An antibody Fv against a GNAT family acetyltransferase

The starting design is an antibody Fv that sits across a helical patch and neighboring loop of an acetyltransferase (GNAT) family protein from unclassified Oscillospiraceae. The heavy chain supplies most of the contact, with the light chain along one edge. All structures and effects here are computed predictions, and none has been confirmed by experiment.

Target sequence: MRLVGFVSFLQEPLNEFFAKVRPESGRVFDPEGKHKDLTDIANNFRHFWVMMDDDQEIIGTIAIQDLKFDERYKEVLHRNCGEIKCYYLLKEYHGQGYGKEMMRFAIDQARSFGYNWLYLDSISTKSEAAIAIYKQFGFEEISRYNDNESADVFMRMKL

Starting design: VH: EVQLVQSGAEVKKPGESLRISCKGSGYSFANRFISWVRQMPGKGLEWMGRIDPSNNATNYSPSFQGHVTLSADKSISTAYLQWSSLKASDTAIYYCARVILGPSYQLLSWGQGTLVTVSS VL: DIQMTQSPSSLSASVGDRVTITCRASQSVDILVNWYQQKPGKAPKLLIYATSNLRSGVPSRFSGRLSGTDFTLTISSLQPEDFATYYCQQSSSYGSTFGQGTKVEIK

Here is the predicted structure of the unmutated complex.
């Protein structure tokens, strides 16, 4: 298993990966609408990594985006922050430590980029395993920091 | 262990229909494409097409488009290759293979093959 | 449609020989070429994927590379179990094509 940075020939198999991994947690993959950014990762994501097994099978992803300061949420937002995005792992690979490995990698990368804080949002009924991992790494629950109406869990950690 | 087990050999006459099967185990069947590969007697490998068992979306080789039908039943982890009207030129060994979800789409796990003989 | 032109179609070699098989795509396929070994009466086996990556358990005498427009499979010192037919394959989201195959025979 290894994490590799996104390169353009990964886009097509990643489209297929999203179509498989999102329904596993009860989510929809909407490449023509809400998830159009996932169909053009090169132009829409600053930091995007793909976890691959020894046969180059795509098993998981994790990304970090800049989190813009938003005056409406100033009571919970700090400046110079990153946001975890696209944290996915195929269900058949759950319970083997790969999710923790991806999260540890992303946190280390976020520190090396110089972010002060790392934020994420989630859906409590669809992401129980992921939320457990966030807490183990020291993420704390906070009030809403963004306009993502699908999310009901908001967390941050100091870097 | 990943396994693909194919249905047994078939002896058919021209004009008959046929459906052969490929049952997968040891992995998440719906999450991987299945490719079908033809090998005519004494000849090389020919990629026929592949199917997504999660939604039955297909991709056919131009040489096989309209000549065969691929389908899958994910509830029983089985993919199918079907002819509506066999020809003598359909005499071959047919393999199914699990496609890696990755950039090179390599065929990692293969079924044992199904011999189809079409003769009068 | 992408054609894969594989050469030679057959070769005779002795145990210990260095064997090289070449495959050329009719248009660009990046590094996305795989190699398979097939013995008589058996399903093919994946040897190499994405030009040069050995599948787990494949002996290190097998190697692959891209040089100019030519994808090559090399067996550095042929062993008795290596007498088989070898196929290259290009594969992508758009479809796949095999080369015609190369039969490696005992001299």
């Amino acid at each position: 298993m290894r994490l590799v940075g996104f390169v353009s020939f990964l886009q097509e198999p990643l489209n297929e990966f999203f179509a498989k991994v999102r329904p596993e947690s009860g989510r929809v993959f909407d490449p023509e609408g809400k998830h159009k950014d996932l169909t053009d990762i090169a132009n829409n994501f600053r930091h995007f990594w793909v976890m691959m097994d020894d046969d180059q099978e795509i098993i998981g992803t994790i990304a970090i985006q800049d989190l813009k300061f938003d005056e409406r949420y100033k009571e919970v937002l700090h400046r110079n922050c990153g946001e975890i995005k696209c944290y996915y792992l195929l269900k058949e690979y759950h319970g083997q430590g790969y999710g923790k490995e991806m999260m540890r990698f992303a946190i280390d990368q976020a520190r090396s980029f110089g972010y002060n804080w790392l934020y994420l949002d989630s859906i409590s009924t669809k992401s129980e395993a992921a939320i457990a991992i966030y807490k183990q790494f020291g993420f704390e629950e906070i009030s809403r920091y963004n306009d993502n109406e699908s999310a009901d869990v908001f967390m941050r950690m100091k870097l | 262990e990943v396994q693909l087990v194919q249905s047994g050999a078939e002896v058919k006459k021209p004009g008959e229909s046929l459906r052969i099967s490929c049952k997968g185990s040891g992995y998440s069947f719906a999450n991987r494409f299945i490719s079908w590969v033809r090998q005519m007697p004494g000849k090389g490998l020919e990629w026929m097409g592949r199917i997504d068992p999660s939604n039955n979306a297909t991709n056919y080789s131009p040489s096989f488009q309209g000549h065969v039908t691929l389908s899958a039943d994910k509830s029983i982890s089985t993919a199918y290759l079907q002819w509506s009207s066999l020809k003598a030129s359909d005499t071959a060994i047919y393999y199914c293979a699990r496609v890696i979800l990755g950039p090179s789409y390599q065929l990692l796990s293969w079924g044992q093959g199904t011999l189809v003989t079409v003769s009068s | 449609d992408i054609q894969m032109t594989q050469s030679p179609s057959s070769l005779s070699a002795s145990v210990g020989d260095r064997v090289t098989i070449t495959c050329r795509a009719s248009q660009s396929v990046d590094i996305l070429v795989n190699w398979y070994q097939q013995k008589p009466g058996k399903a093919p086996k994946l040897l190499i994927y994405a030009t040069s990556n050995l599948r787990s358990g494949v002996p290190s005498r097998f190697s692959g590379r891209l040089s100019g427009t030519d994808f090559t499979l090399t067996i550095s010192s042929l062993q008795p179990e290596d007498f088989a037919t070898y196929y290259c394959q290009q594969s992508s989201s758009y479809g796949s094509t095999f080369g015609q195959g190369t039969k490696v025979e005992i001299k």

Numbering runs sequentially along each chain, without an antibody numbering scheme. Binder residues are called heavy or light.

Heavy CDR-H3 lies against the target helix bearing F9, P13, E16 and F17 and reaches the target loop from D55 to I58. Around it, heavy D52 pairs with target K20, heavy N31 hydrogen-bonds to target E24, and heavy R32 and R98 pair with target E57. The light chain meets target F9, E12 and the loop around D55. This design is the initial running best, and each variant is built on and compared with the running best of the moment.

Heavy D52E, in CDR-H2, is predicted to be strongly deleterious. The aspartate forms a salt bridge with target K20, whereas the glutamate variant has no reliable docked structure. Since the charge is preserved, the extra methylene probably puts the carboxylate in the wrong place.

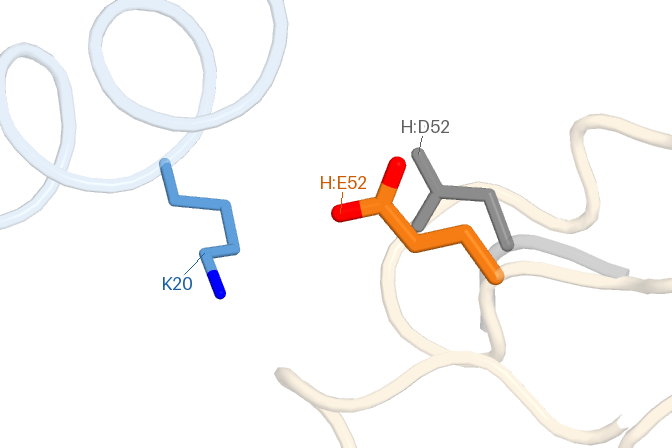
Heavy D52E near target K20, with the old side chain in gray, the new one in orange and target residues in blue. Here and below, any dashes link polar atoms that lie close in one sampled model; a bond that most other predictions lack is treated as absent in the text.

Pairing heavy D52Q with heavy L108R in CDR-H3 gives a large predicted loss. Glutamine removes the charge facing target K20, and arginine replaces a leucine resting against target D55. Arginine might seem suited to that acidic neighbor, but the complex cannot be modelled with confidence, and the two effects cannot be separated.

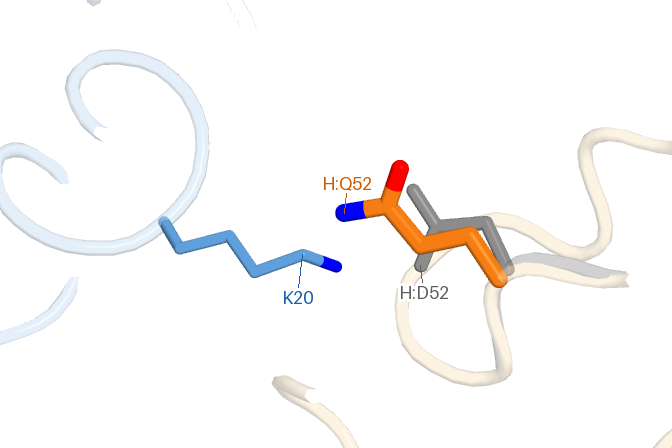
Heavy D52Q near target K20, overlaid on the earlier design's pose.

The calculation strongly disfavors heavy D52S, heavy G102Q and light I31M together. Serine gives up the salt bridge to target K20. Glutamine adds bulk in CDR-H3 where glycine only grazes target P13, Q56 and I58, and methionine alters the CDR-L1 contact with target F9. No dependable placement emerges to show which matters most.

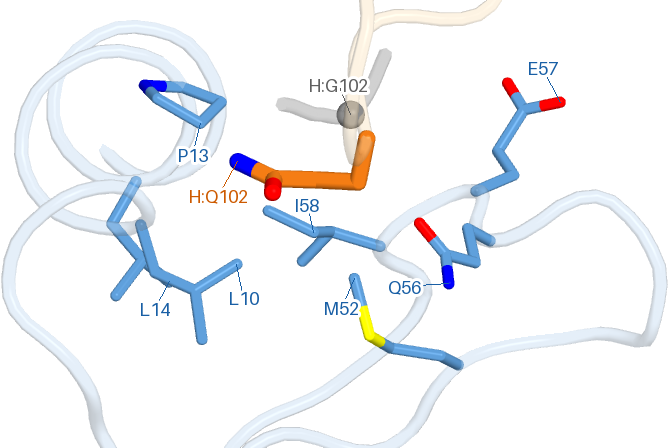
Heavy G102Q among target P13, Q56 and I58, overlaid on the earlier design's pose.

With heavy N31Y in CDR-H1 and light Y49G in the framework, predicted affinity falls. The new tyrosine still leans on target K20 but lacks asparagine's hydrogen bond to target E24. Glycine abandons the old tyrosine's contacts with target D54, D55 and Q56, and heavy Q106 loses its bond to the target D55 backbone. New contacts, including a salt bridge from light R55 to target D55, apparently do not compensate.

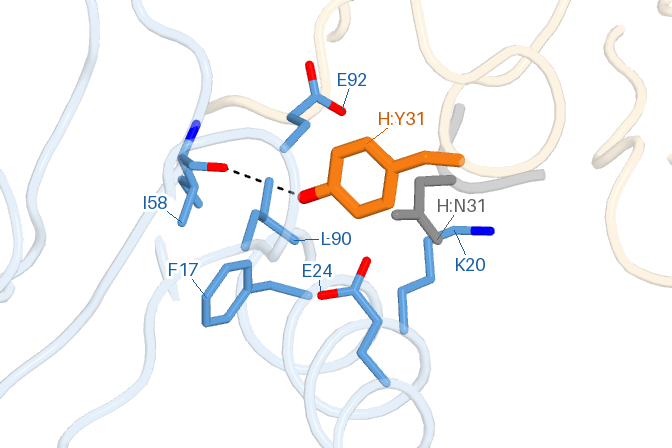
Heavy N31Y near target K20 and E24.

Heavy Y105L in CDR-H3, combined with light D30F and I31L in CDR-L1, is predicted to diminish binding sharply. The tyrosine lies against target P13 and E16 and hydrogen-bonds to the latter, which a leucine side chain cannot do. Light D30 skims target F9 and light I31 rests on it. A more hydrophobic surface looks plausible there, yet the combination yields no trustworthy complex.

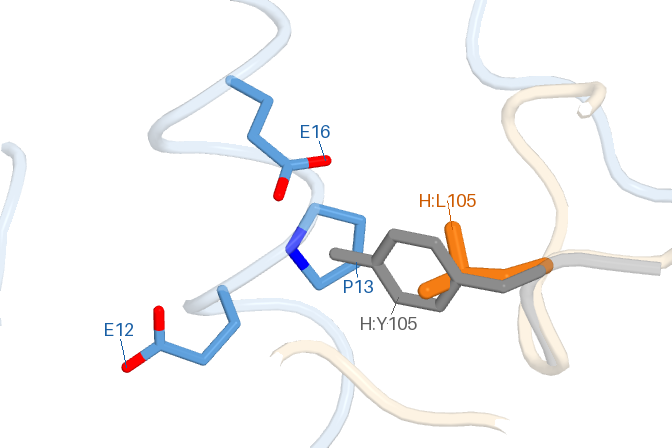
Heavy Y105L beside target E12, P13 and E16, overlaid on the earlier design's pose.

Heavy S28A, in CDR-H1, is predicted to be beneficial and becomes the running best. Serine makes only glancing contact with target E92, while alanine settles against it. The hydroxyl appears dispensable, and closer packing at this edge may explain the gain.

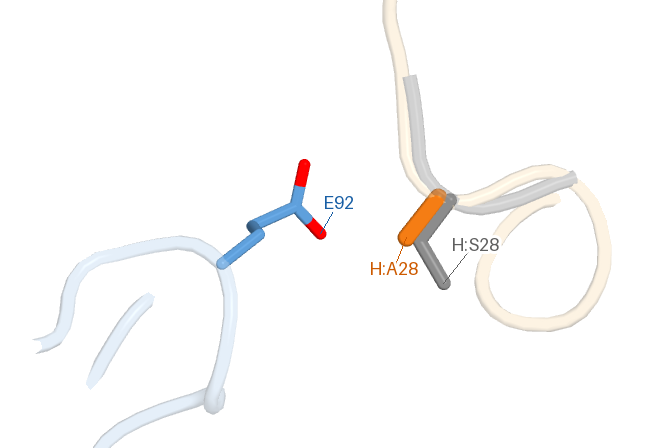
Heavy S28A next to target E92.

Heavy P103I, in CDR-H3, brings a large predicted loss. Proline nestles among target F9, L10, P13 and M52, and isoleucine reaches only F9 and L10. Heavy Y105 also lets go of target E16, heavy Q106 loses its bond to the target D55 backbone, and heavy D52 ends up near the like charge of target E16. These spreading effects suggest that proline shapes the loop as well as filling a hydrophobic site.

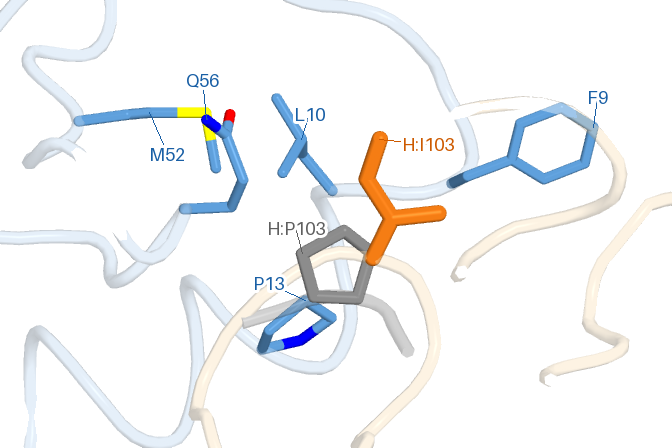
Heavy P103I among target F9, L10, P13 and M52.

Predicted affinity drops steeply with heavy A30G, I100Y and G102Y. In CDR-H1, A30 hydrogen-bonds to target K20 through its backbone, which glycine could loosen. In CDR-H3, tyrosines replace the isoleucine against target E57 and the glycine near target Q56 and I58. Crowding is a plausible cause, but the variant's placement is too uncertain to check.

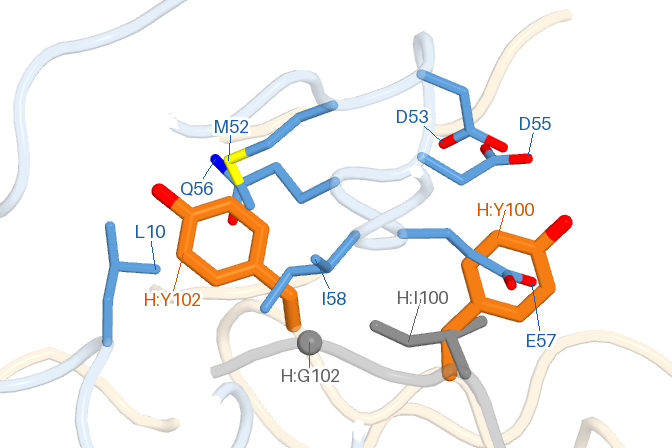
Heavy G102Y and I100Y near target Q56, E57 and I58, overlaid on the earlier design's pose.

Heavy R32H in CDR-H1 with heavy I100K is strongly disfavored by the calculation. Arginine bridges target E57 and E92, a task for which the shorter, mostly neutral histidine is poorly equipped. Lysine offers a positive charge near target E57 but sacrifices isoleucine's branched packing surface. The pair leaves no credible docking arrangement.

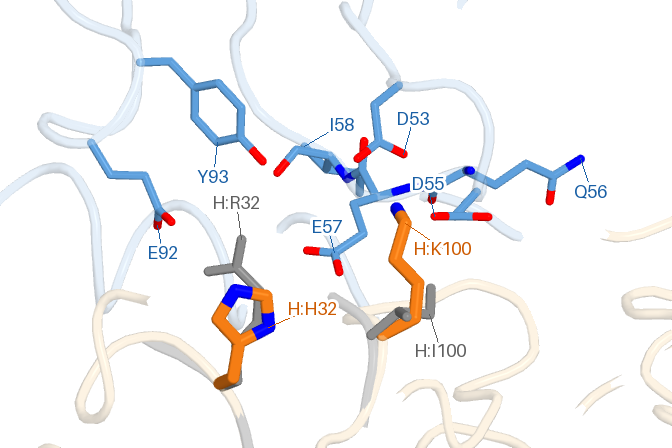
Heavy R32H and I100K near target E57 and E92, overlaid on the earlier design's pose.

Heavy N31Q and L101N together are predicted to be highly deleterious. Glutamine lengthens the amide that bonds to target E24. Asparagine puts a polar group in CDR-H3 where leucine lies against target E16 and F17 and pairs backbone to backbone with target I58. Either could upset the fit, and the model finds no convincing complex.

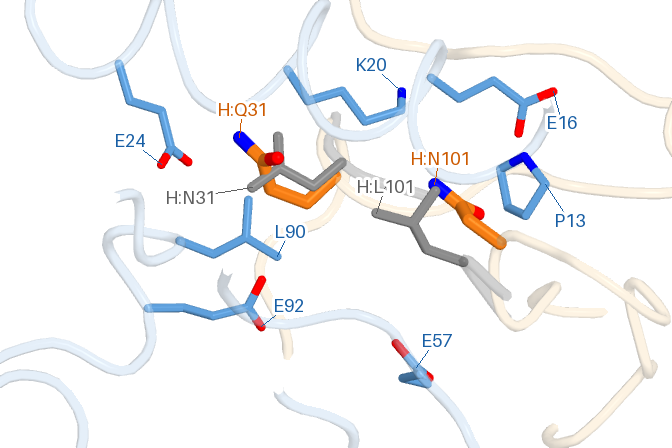
Heavy L101N and N31Q near target P13, E16, K20 and E24, overlaid on the earlier design's pose.

Heavy V99I and Q106H in CDR-H3, with light Y94S in CDR-L3, are predicted to boost binding, and all are carried forward. Neither residue at heavy 99 has a lasting target contact. Histidine only brushes target D55, whose backbone glutamine had bonded. Serine drops the hydrogen bond that light Y94 makes to target E12 in the preceding design, and heavy R32 loses its packing against target E57. The contacts do not explain this gain, and no single change can claim it.

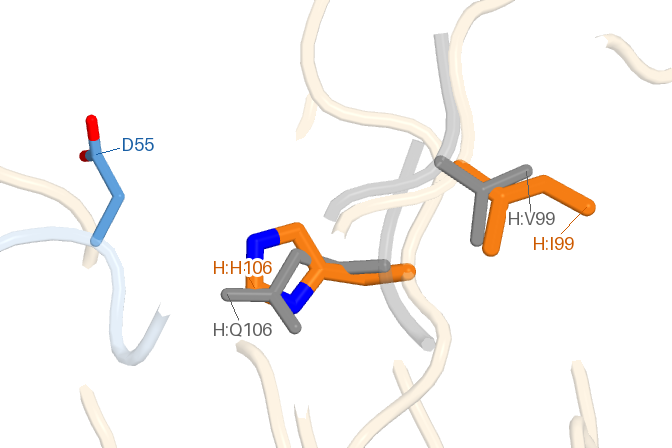
Heavy Q106H and V99I with target D55.

Heavy N31F alone produces a large predicted loss. Asparagine touches target K20 and hydrogen-bonds to target E24, while the phenylalanine variant cannot be placed reliably. Together with the tyrosine and glutamine variants, this suggests a preference for a short polar side chain.

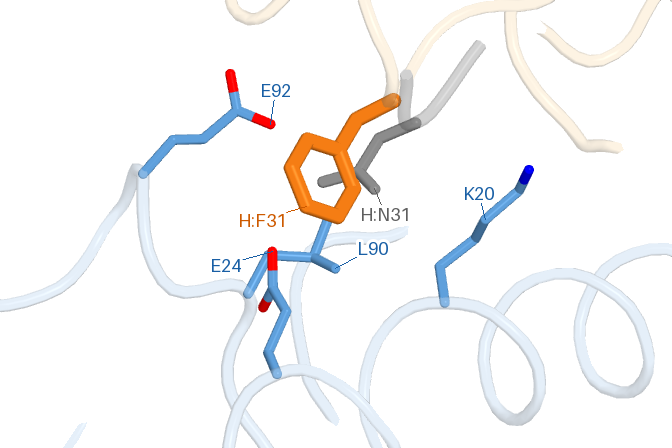
Heavy N31F near target K20 and E24, overlaid on the earlier design's pose.

Heavy A28N with light V29S in CDR-L1 gives a predicted gain and becomes the running best. Alanine's backbone by now hydrogen-bonds to target E92, which asparagine merely grazes, and light 29 stays clear of the target. Elsewhere, heavy R50 gains a salt bridge to target E16, heavy F33 meets target K20, and heavy R32 again lies against target E57. Heavy A30 and S54 lose their bonds to target K20, and heavy P103 leaves target P13. The benefit may come from this resettling, though neither change is tested alone.

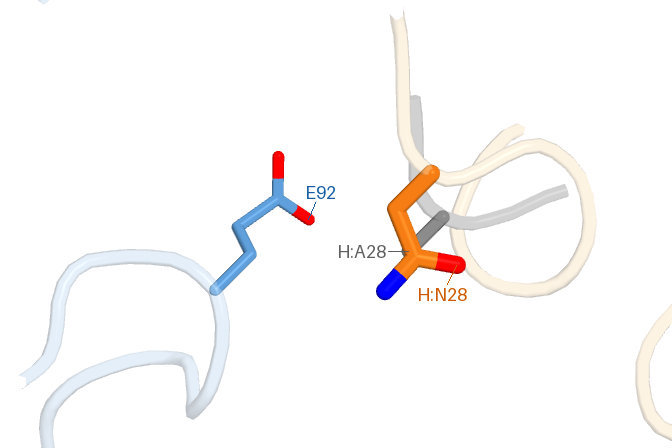
Heavy A28N next to target E92.

Heavy D52N is predicted to diminish binding greatly. Asparagine keeps aspartate's size without its charge, and the salt bridge to target K20 disappears. Heavy R32 now lies near that like-charged lysine, and the bonds from heavy N31 to target E24 and heavy Y105 to target E16 are lost. Taken with D52E, this implies that both charge and length matter.

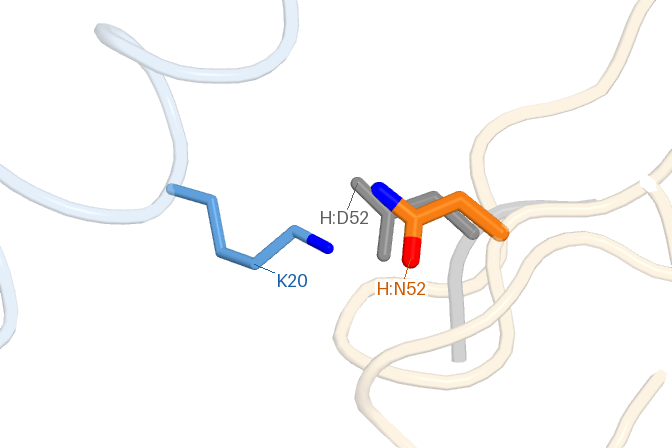
Heavy D52N near target K20.

With heavy L101S, predicted affinity falls sharply. In the running best, leucine contacts target P13, E16, F17 and K20, while its backbone bonds to target E57 and I58. Serine could in principle keep backbone bonds, yet no well-defined complex forms in the model. The hydrophobic side chain probably anchors the loop, consistent with the earlier asparagine variant.

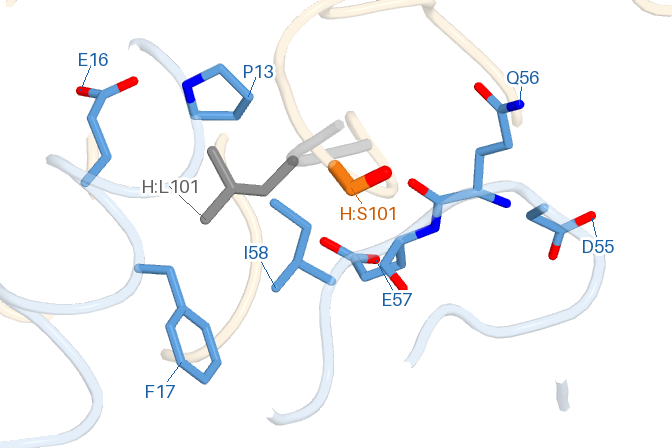
Heavy L101S among target P13, E16, F17 and I58, overlaid on the earlier design's pose.

Heavy D52M and I100K with light L32Y in CDR-L1 are strongly disfavored. Methionine cannot form the salt bridge to target K20, lysine replaces isoleucine's packing against target D55 and E57, and tyrosine enlarges the residue touching target F9. The docking is again unresolved. Losing the aspartate could suffice, so little follows about the other changes.

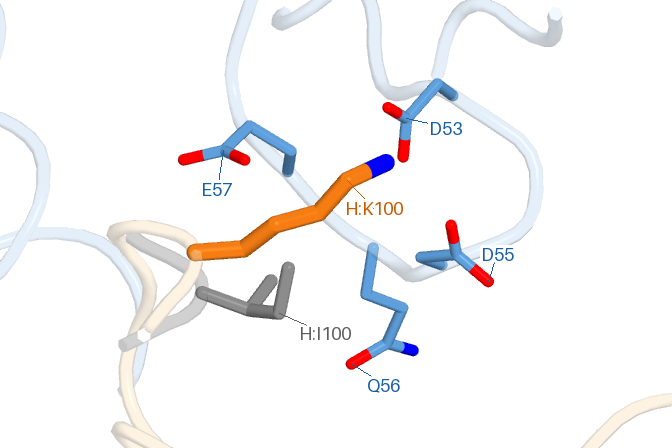
Heavy I100K near target D55 and E57, overlaid on the earlier design's pose.

Light L32F is predicted to be deleterious. Phenylalanine contacts target F9 just as leucine does, but heavy R50 loses target E16, heavy F33 loses target K20, and heavy I100 loses target D55. Hydrogen bonds appear from heavy N28 to target E24 and from heavy A30 and S54 to target K20. The larger ring may nudge the whole Fv into a less favorable position.

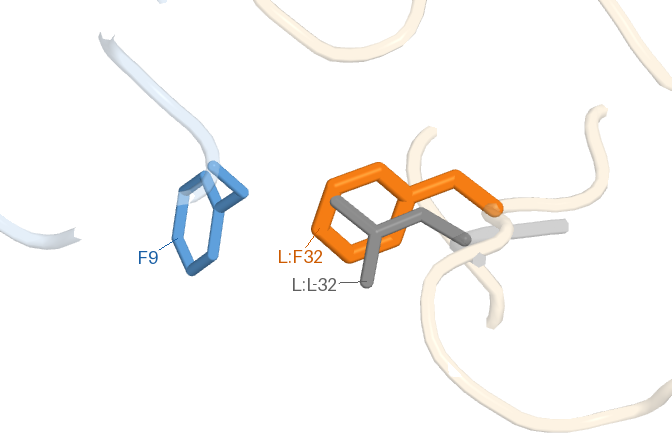
Light L32F beside target F9.

The best design overall carries heavy S28N, V99I and Q106H with light V29S and Y94S. Its interface is modelled with confidence, with heavy H106 now bonding to the target D55 backbone, and its predicted binding is far better than that of the start.

Final design: VH: EVQLVQSGAEVKKPGESLRISCKGSGYNFANRFISWVRQMPGKGLEWMGRIDPSNNATNYSPSFQGHVTLSADKSISTAYLQWSSLKASDTAIYYCARIILGPSYHLLSWGQGTLVTVSS VL: DIQMTQSPSSLSASVGDRVTITCRASQSSDILVNWYQQKPGKAPKLLIYATSNLRSGVPSRFSGRLSGTDFTLTISSLQPEDFATYYCQQSSSSGSTFGQGTKVEIK

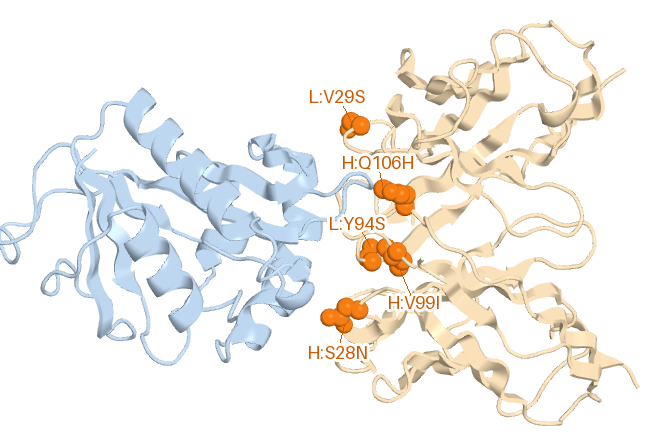
The final complex, with the target in pale blue, the binder in pale orange and side chains that differ from the start as orange spheres.

For this target, the predictions favor a hydrophobic center ringed by closely fitted polar groups. The clearest preferences are aspartate at heavy 52 for target K20, leucine at heavy 101 against target P13 and F17, proline at heavy 103 against target F9 and L10, and asparagine at heavy 31 for target E24. Leucine is preferred to phenylalanine at light 32, beside target F9.

The predicted interface also draws on arginines at heavy 32, 50 and 98 for target E57, E92 and E16, isoleucine at heavy 100 along the acidic loop, and tyrosine at heavy 105 for target E12, P13 and E16. Heavy G102 and light Y49 seem worth keeping too, although none of these positions is tested alone. The calculations discourage lengthening or neutralizing heavy D52, making heavy L101 polar, and placing aromatic rings at heavy 31. They favor leaving the center intact and exploring its margins, where the predicted gains arise.